User: The target is a response regulator from Bacteroidota, possibly just one domain of it, and the binder is a 94-residue minibinder.

Target sequence: MNYKRVLVIDDAKIDRYMAEKIMKKYDFTDTVVMVESAMDGLELLEACLENPGSLPELIFLDINMPQMSGFDFLDEYARFPEHIKKKCIIIMLSSSIHPEDKYRAMESPYVYKFLSKPLNADKLQEVSQII

Starting design: GPASKAQKKKLRKLFKPVFRKALKEEAAAQGGDLGLSDKTIDSVFEQGFKALVWLVENADEDEANNPEKVLAMAEDLAGAAREPLRDFAERARQ

A model of the two together, with the target as the first chain:
Amino acid sequence: MNYKRVLVIDDAKIDRYMAEKIMKKYDFTDTVVMVESAMDGLELLEACLENPGSLPELIFLDINMPQMSGFDFLDEYARFPEHIKKKCIIIMLSSSIHPEDKYRAMESPYVYKFLSKPLNADKLQEVSQII
Amino acid sequence: GPASKAQKKKLRKLFKPVFRKALKEEAAAQGGDLGLSDKTIDSVFEQGFKALVWLVENADEDEANNPEKVLAMAEDLAGAAREPLRDFAERARQ
Repeated sequence: MNYKRVLVIDDAKIDRYMAEKIMKKYDFTDTVVMVESAMDGLELLEACLENPGSLPELIFLDINMPQMSGFDFLDEYARFPEHIKKKCIIIMLSSSIHPEDKYRAMESPYVYKFLSKPLNADKLQEVSQII
Repeated sequence: GPASKAQKKKLRKLFKPVFRKALKEEAAAQGGDLGLSDKTIDSVFEQGFKALVWLVENADEDEANNPEKVLAMAEDLAGAAREPLRDFAERARQ
């Protein structure tokens, strides 16, 4: 049994398509919501504030996005109520592993893991064992 | 498993026409010429092709061996490749 609802925040349509396909193949989640910007992700989470049961259990957060990066998202996310932040697990994604990006991501109290794209079966399995 | 050299060659032949169609559609949406170098267009093509190979390598055997499903993957990826083409074209016009 895996997640009920997962949010993917990634500005690249090819990457969102690949993530959707691999998640469906392994029945990773009942529902995946894809948004193309950090701002859209924050708006989705804000809409859930009055209904915490609708929050995603897991957020895949791309680092490199125009306007607002994944790190900028984390800065805004930090201002959310604590009971919301305790319900969502954040996995940061990068096109490649850079030590500075990994170090910065893992300093955040909200980031559980830092993974490279594309997601594959092994990476999904790593994340499935959080709970 | 990993796609053989022969499978990759077949996938490239499949992807070329669907990518050209997507390129043409994006150019039309932008009023004609995208103003992109061949190098830029080739990089976007290779990005989409690499994703197609990855999807086929990670598909169930039945799906990977179904020409209609593989074509659908190629068409979806070519459609998705319009996004980076548009982004590069917008930057080139600044």

How does this design sit on the target?

Reply: All structures and outcomes here are computed, with nothing measured experimentally. The binder docks through helices 2 and 4. On helix 2, Trp54 lies against target Met18, Ile22, Pro118, Leu119 and Asn120, while Gln47, Ala51, Leu55 and Asn58 follow the target helix from Ile14 to Lys25. Binder Asp60, in a loop, forms a salt bridge with that lysine. On helix 4, Asp76 and Leu77 meet target Tyr17, and Ala80 and Glu83 meet target Lys13.

User: Each step modifies the parent, the best design so far. What does p.Leu77Val/p.Glu83Gln do?

Reply: It is predicted to impair binding. Binder Val77 touches target Ile14 instead of Tyr17. Binder Gln83 removes a negative charge near target Glu36 and adds a hydrogen bond to the target Asp11 backbone, but stops packing against target Lys13. Binder Trp54 also loses target Leu119 and Asn120, so lost packing may outweigh the gains.

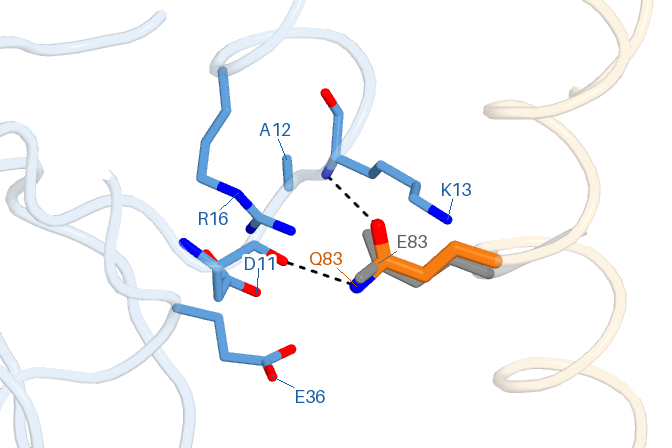
The p.Glu83Gln change, old side chain gray and new orange, with target Asp11, Lys13, Arg16 and Glu36 in blue. The close-ups each come from a single predicted structure, whose polar contacts are dashed; some don't hold up in repeat predictions, and the text doesn't count them.

User: And p.Ala72Ser/p.Leu77Phe?

Reply: This is a far poorer predicted binder, with no reliable placement on the target. In the parent, binder Leu77 rests against target Tyr17, which binder Ala72 only grazes. A rigid phenyl ring may crowd that spot, though the serine could also contribute.

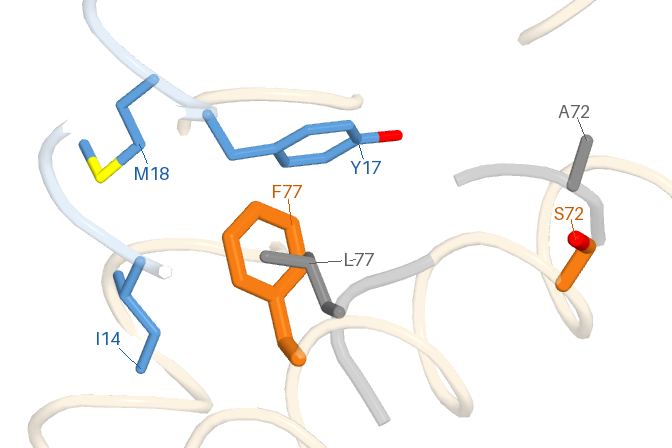
The p.Ala72Ser/p.Leu77Phe changes with target Ile14, Tyr17 and Met18.

User: What about p.Ala51Tyr/p.Trp54Gln?

Reply: The pair is predicted to be severely damaging, and the docking becomes uncertain. Both original residues touch target Met18. Tyrosine may be too bulky for the alanine's place, while glutamine gives up tryptophan's broad hydrophobic face.

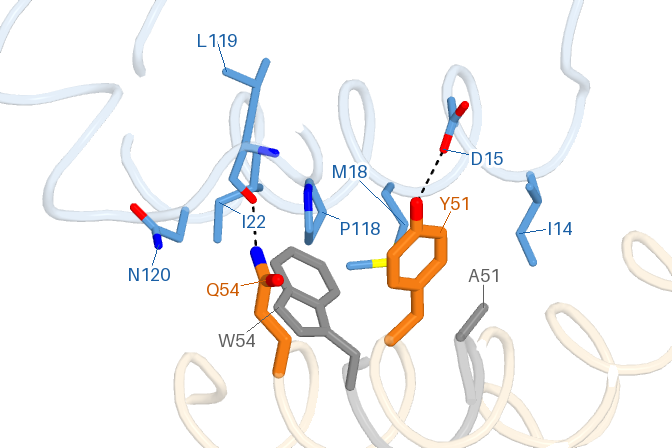
The p.Ala51Tyr/p.Trp54Gln changes with target Met18, Ile22 and Pro118.

User: How does p.Asn58Gln fare?

Reply: It is predicted to improve binding and is carried forward. Binder Gln58 still leans on target Ile22, although the backbone hydrogen bond with target Lys25 disappears. The extra methylene may fit more comfortably, but the contacts don't explain the gain.

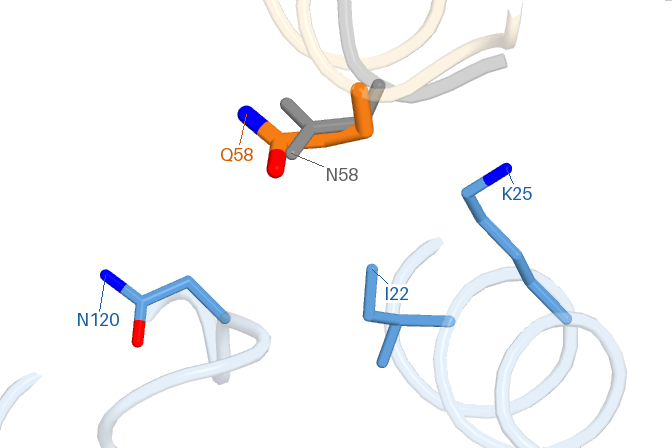
The p.Asn58Gln change beside target Ile22, Lys25 and Asn120.

User: What happens with p.Trp54Tyr/p.Ala72Phe?

Reply: The result is a much poorer predicted binder than the new parent. Binder Tyr54 keeps target Pro118 and Leu119, hydrogen bonding to the latter's backbone, but releases target Met18, Ile22 and Asn120. Binder Phe72 finds no lasting partner. The hydrogen bond probably cannot repay the lost packing, even with binder Leu55 now reaching target Ile22.

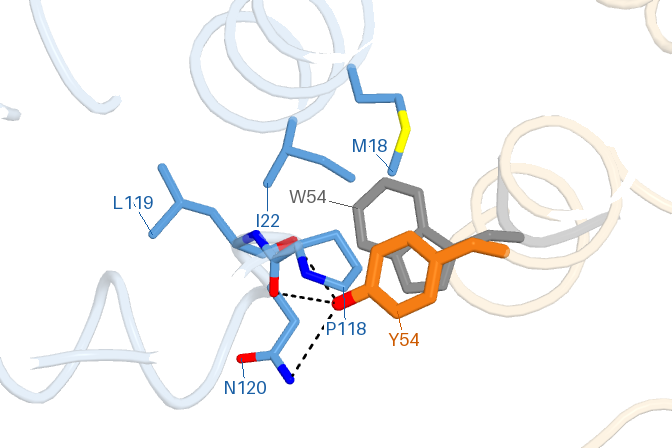
The p.Trp54Tyr change among target Met18, Ile22, Pro118 and Leu119.

User: And p.Trp54Tyr/p.Leu77Ala?

Reply: That is predicted to be damaging. Binder Tyr54 again bonds to the target Leu119 backbone and misses target Ile22 and Asn120. Binder Ala77 hardly reaches target Tyr17, and binder Ala80 leaves target Lys13 and Ile14. New salt bridges, from binder Lys50 and Asp76 to target Asp15 and Lys21 respectively, apparently don't compensate.

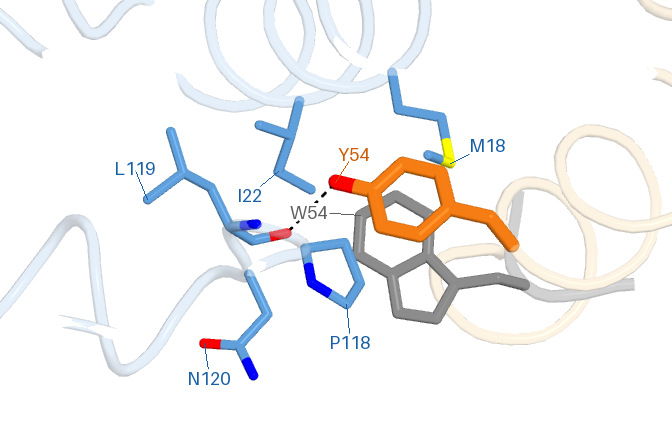
The p.Trp54Tyr change with target Met18, Pro118, Leu119 and Asn120.

User: What does p.Gly48Met/p.Leu55Ile do?

Reply: It is predicted to impair binding greatly. Binder Met48 settles against target Ile14, which glycine only brushed, and binder Ile55 adds target Met18. However, binder Asp60 loses its salt bridge to target Lys25, and binder Ala80 loses target Ile14. Added bulk or branching may shift the helices, so new contacts need not mean a better fit.

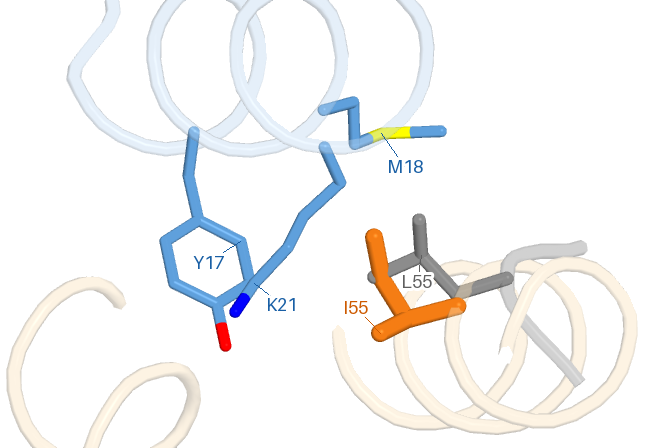
The p.Leu55Ile change beside target Tyr17, Met18 and Lys21.

User: How about p.Trp54Phe/p.Asp87Lys?

Reply: This is a better predicted binder and becomes the parent. Binder Phe54 gives up target Met18 and Leu119 but holds Ile22, Pro118 and Asn120, and binder Leu55 gains target Ile22. Binder Lys87 hydrogen bonds to the target Asp11 backbone, where aspartate had no stable contact. A longer, positive side chain plausibly suits this spot near target Asp11 and Glu36, but neither change can be credited alone.

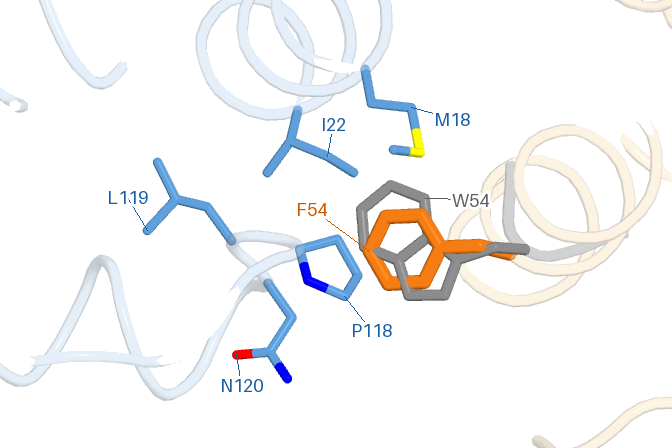
The p.Trp54Phe change among target Met18, Ile22, Pro118 and Asn120.

User: What comes of p.Asn66Asp/p.Asp76Asn?

Reply: The step is predicted to impair binding. Binder Asn76 keeps aspartate's hydrogen bond and packing with target Tyr17, and binder position 66 has no regular partner either way. The contacts leave this loss unexplained.

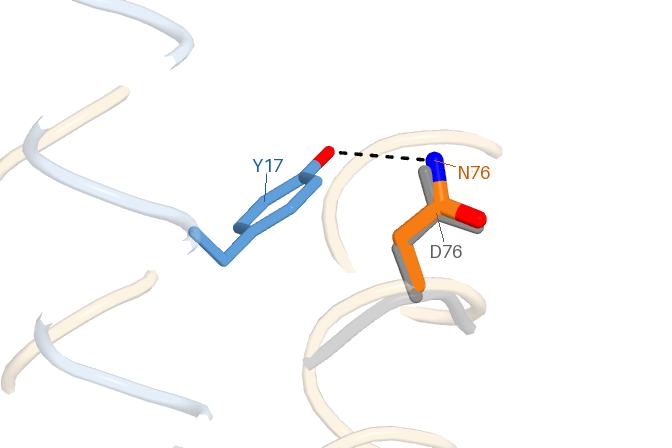
The p.Asp76Asn change next to target Tyr17.

User: And p.Ala51Ile/p.Glu83Trp?

Reply: These changes are predicted to be very damaging, leaving no trustworthy binding geometry. In the parent, binder Glu83 packs against target Lys13, bonds to its backbone and forms a salt bridge with target Arg16. Tryptophan cannot supply that charge, and isoleucine may crowd target Met18.

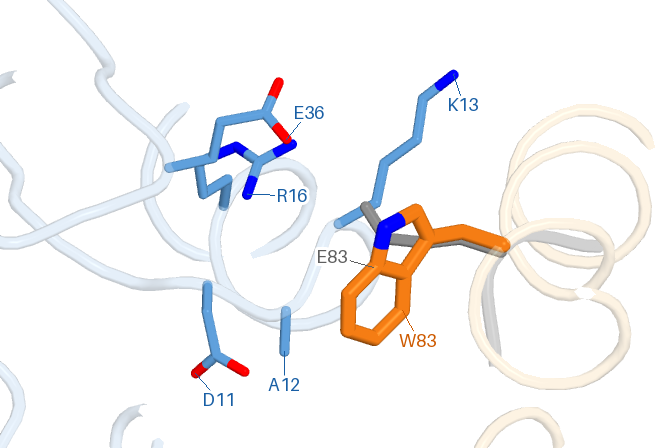
The p.Glu83Trp change, laid onto the parent's pose, with target Lys13, Arg16 and Glu36.

User: What about p.Asp76Leu/p.Glu83Asn?

Reply: It gives a far poorer predicted binder that cannot be placed with confidence. Leucine's side chain cannot hydrogen bond to target Tyr17, and asparagine lacks glutamate's reach and its charge for target Arg16. Either loss could matter.

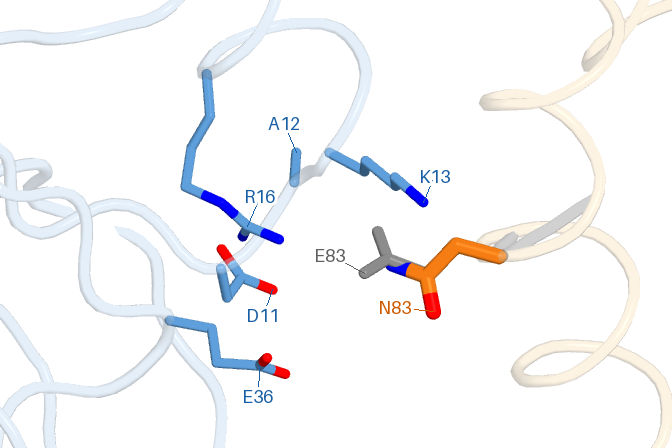
The p.Glu83Asn change, overlaid on the parent's pose, with target Lys13, Arg16 and Glu36.

User: How does p.Phe54Leu/p.Leu77Ile compare?

Reply: It is predicted to impair binding sharply. Binder Leu54 retains only target Pro118, and binder Leu55 slips off target Ile22, while binder Ile77 still meets target Tyr17. This suggests an aromatic ring spans the gap between target Ile22 and Pro118 better, though isoleucine's branching may also cost something.

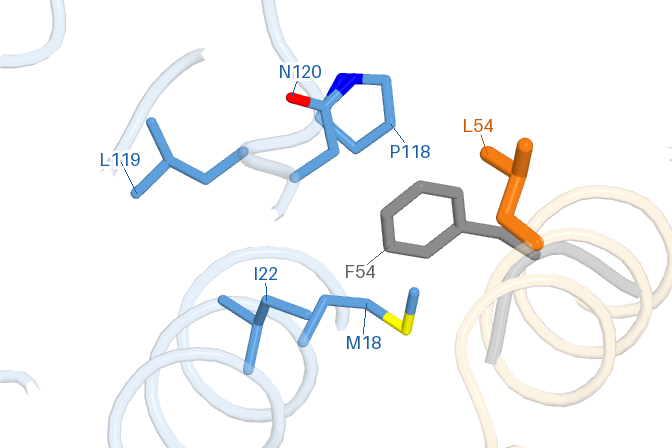
The p.Phe54Leu change among target Ile22, Pro118 and Asn120.

User: What does p.Met73Val/p.Glu83Ile do?

Reply: The pair is predicted to be damaging. Binder Val73, like methionine, only skims target Tyr17. Binder Ile83 keeps the packing against target Lys13 but loses the backbone hydrogen bond and the salt bridge with target Arg16, suggesting that packing alone serves this position less well.

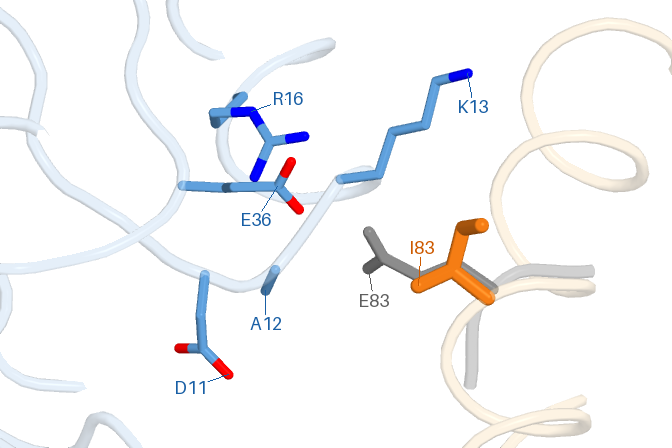
The p.Glu83Ile change near target Lys13, Arg16 and Glu36.

User: And p.Gln58His/p.Lys87Tyr?

Reply: A much poorer predicted binder results. Binder His58 maintains the contact with target Ile22, but binder Tyr87 loses lysine's bond to the target Asp11 backbone and finds no replacement. Losing that bond and the positive charge is a plausible cause, without ruling out the histidine.

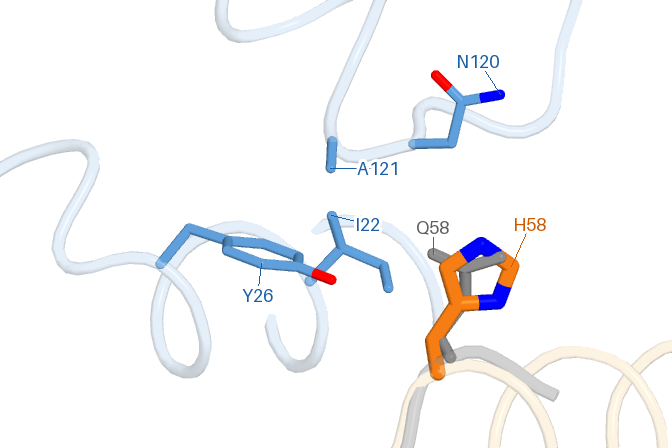
The p.Gln58His change beside target Ile22, Tyr26 and Asn120.

User: What happens with p.Ala80Ser/p.Glu83Gly?

Reply: This is predicted to be highly damaging, and no dependable docking emerges. Serine puts a hydroxyl where alanine sits against target Lys13 and Ile14. Glycine removes the side chain that pairs with target Arg16 and may also loosen binder helix 4.

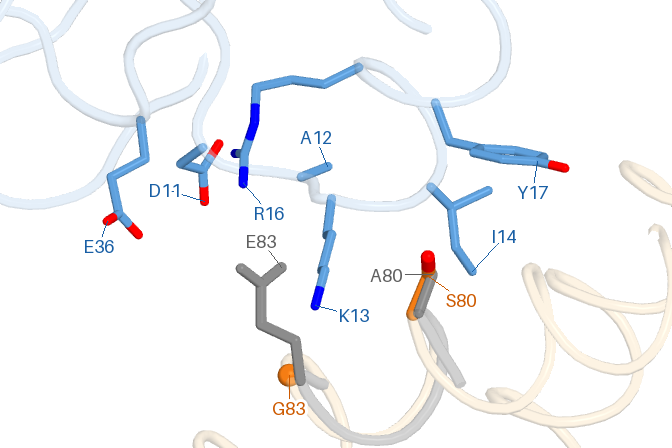
The p.Ala80Ser/p.Glu83Gly changes with target Lys13, Ile14 and Arg16.

User: How about p.Ala51Thr?

Reply: On its own, it is predicted to impair binding severely, leaving the binder's position unresolved. Binder Ala51 nestles against target Met18, where a larger, branched, polar side chain probably doesn't fit. Crowding would also be consistent with the tyrosine and isoleucine variants here.

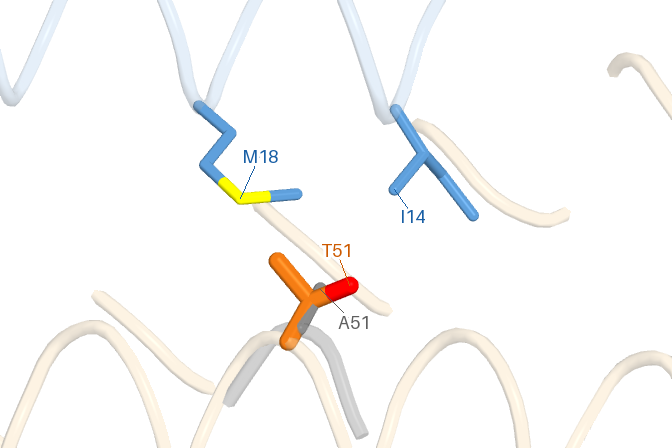
The p.Ala51Thr change beside target Ile14 and Met18.

User: What does p.Met73Leu/p.Pro84Ser do?

Reply: It is predicted to be advantageous, and both changes are kept. Binder Leu73 rests against target Tyr17, which methionine only grazed, and binder Ser84 just brushes target Ile14. Binder Phe54 gains target Met18, and binder Gln58 a backbone hydrogen bond with target Lys25. In exchange, binder Glu83 loses its bond to the target Lys13 backbone, and binder Lys87 nears the like charge of target Arg16. Better packing and removing a proline from helix 4 could both help.

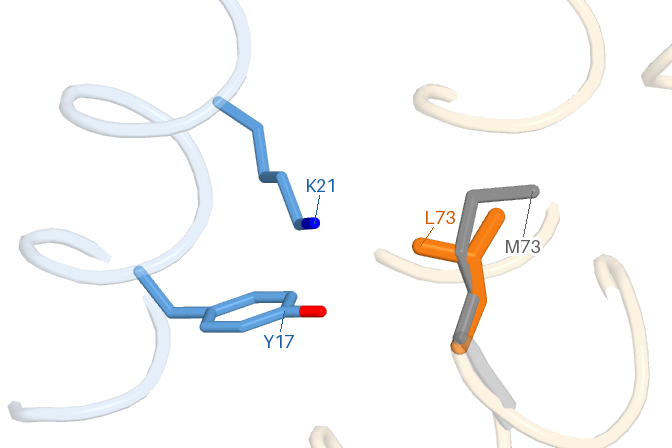
The p.Met73Leu change beside target Tyr17 and Lys21.

User: Which design comes out best overall?

Reply: The one carrying p.Trp54Phe/p.Asn58Gln/p.Met73Leu/p.Pro84Ser/p.Asp87Lys. It is a far better predicted binder than the start, with a confidently modelled interface.

Final design: GPASKAQKKKLRKLFKPVFRKALKEEAAAQGGDLGLSDKTIDSVFEQGFKALVFLVEQADEDEANNPEKVLALAEDLAGAARESLRKFAERARQ

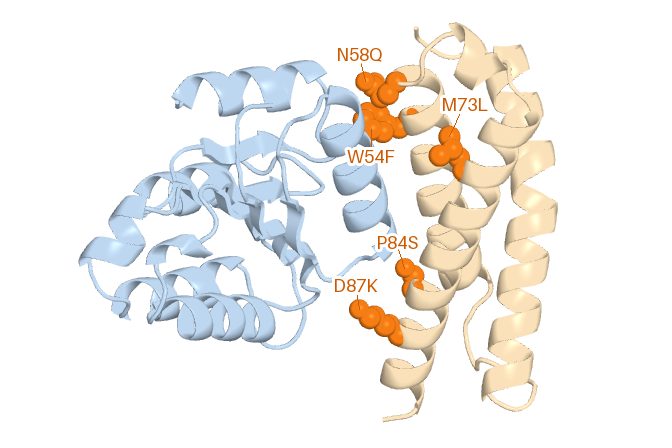
The whole final complex, target pale blue and binder pale orange, with side chains that differ from the start as orange spheres.

User: So what does this target want from a binder?

Reply: The predictions favor a close hydrophobic fit along the target helix, bordered by charged contacts. On binder helix 2, they favor a small Ala51 against target Met18, a nonpolar aromatic such as Phe54 spanning target Ile22 and Pro118, and Leu55 and Gln58 also meeting target Ile22. On helix 4, they favor Leu73, Leu77 and a hydrogen-bonding Asp76 around target Tyr17, with a small Ala80 against target Lys13 and Ile14.

At the edges, binder Asp60, Glu83 and Lys87 form modelled salt bridges with target Lys25, Arg16 and Glu36 respectively, and binder Arg91 lies against target Pro66.

In the binder, the predictions disfavor enlarging Ala51, putting tyrosine, leucine or glutamine at position 54, and replacing Leu77 or Glu83. Only positions 51 and 58 are changed in isolation, so the other preferences are inferred from paired changes.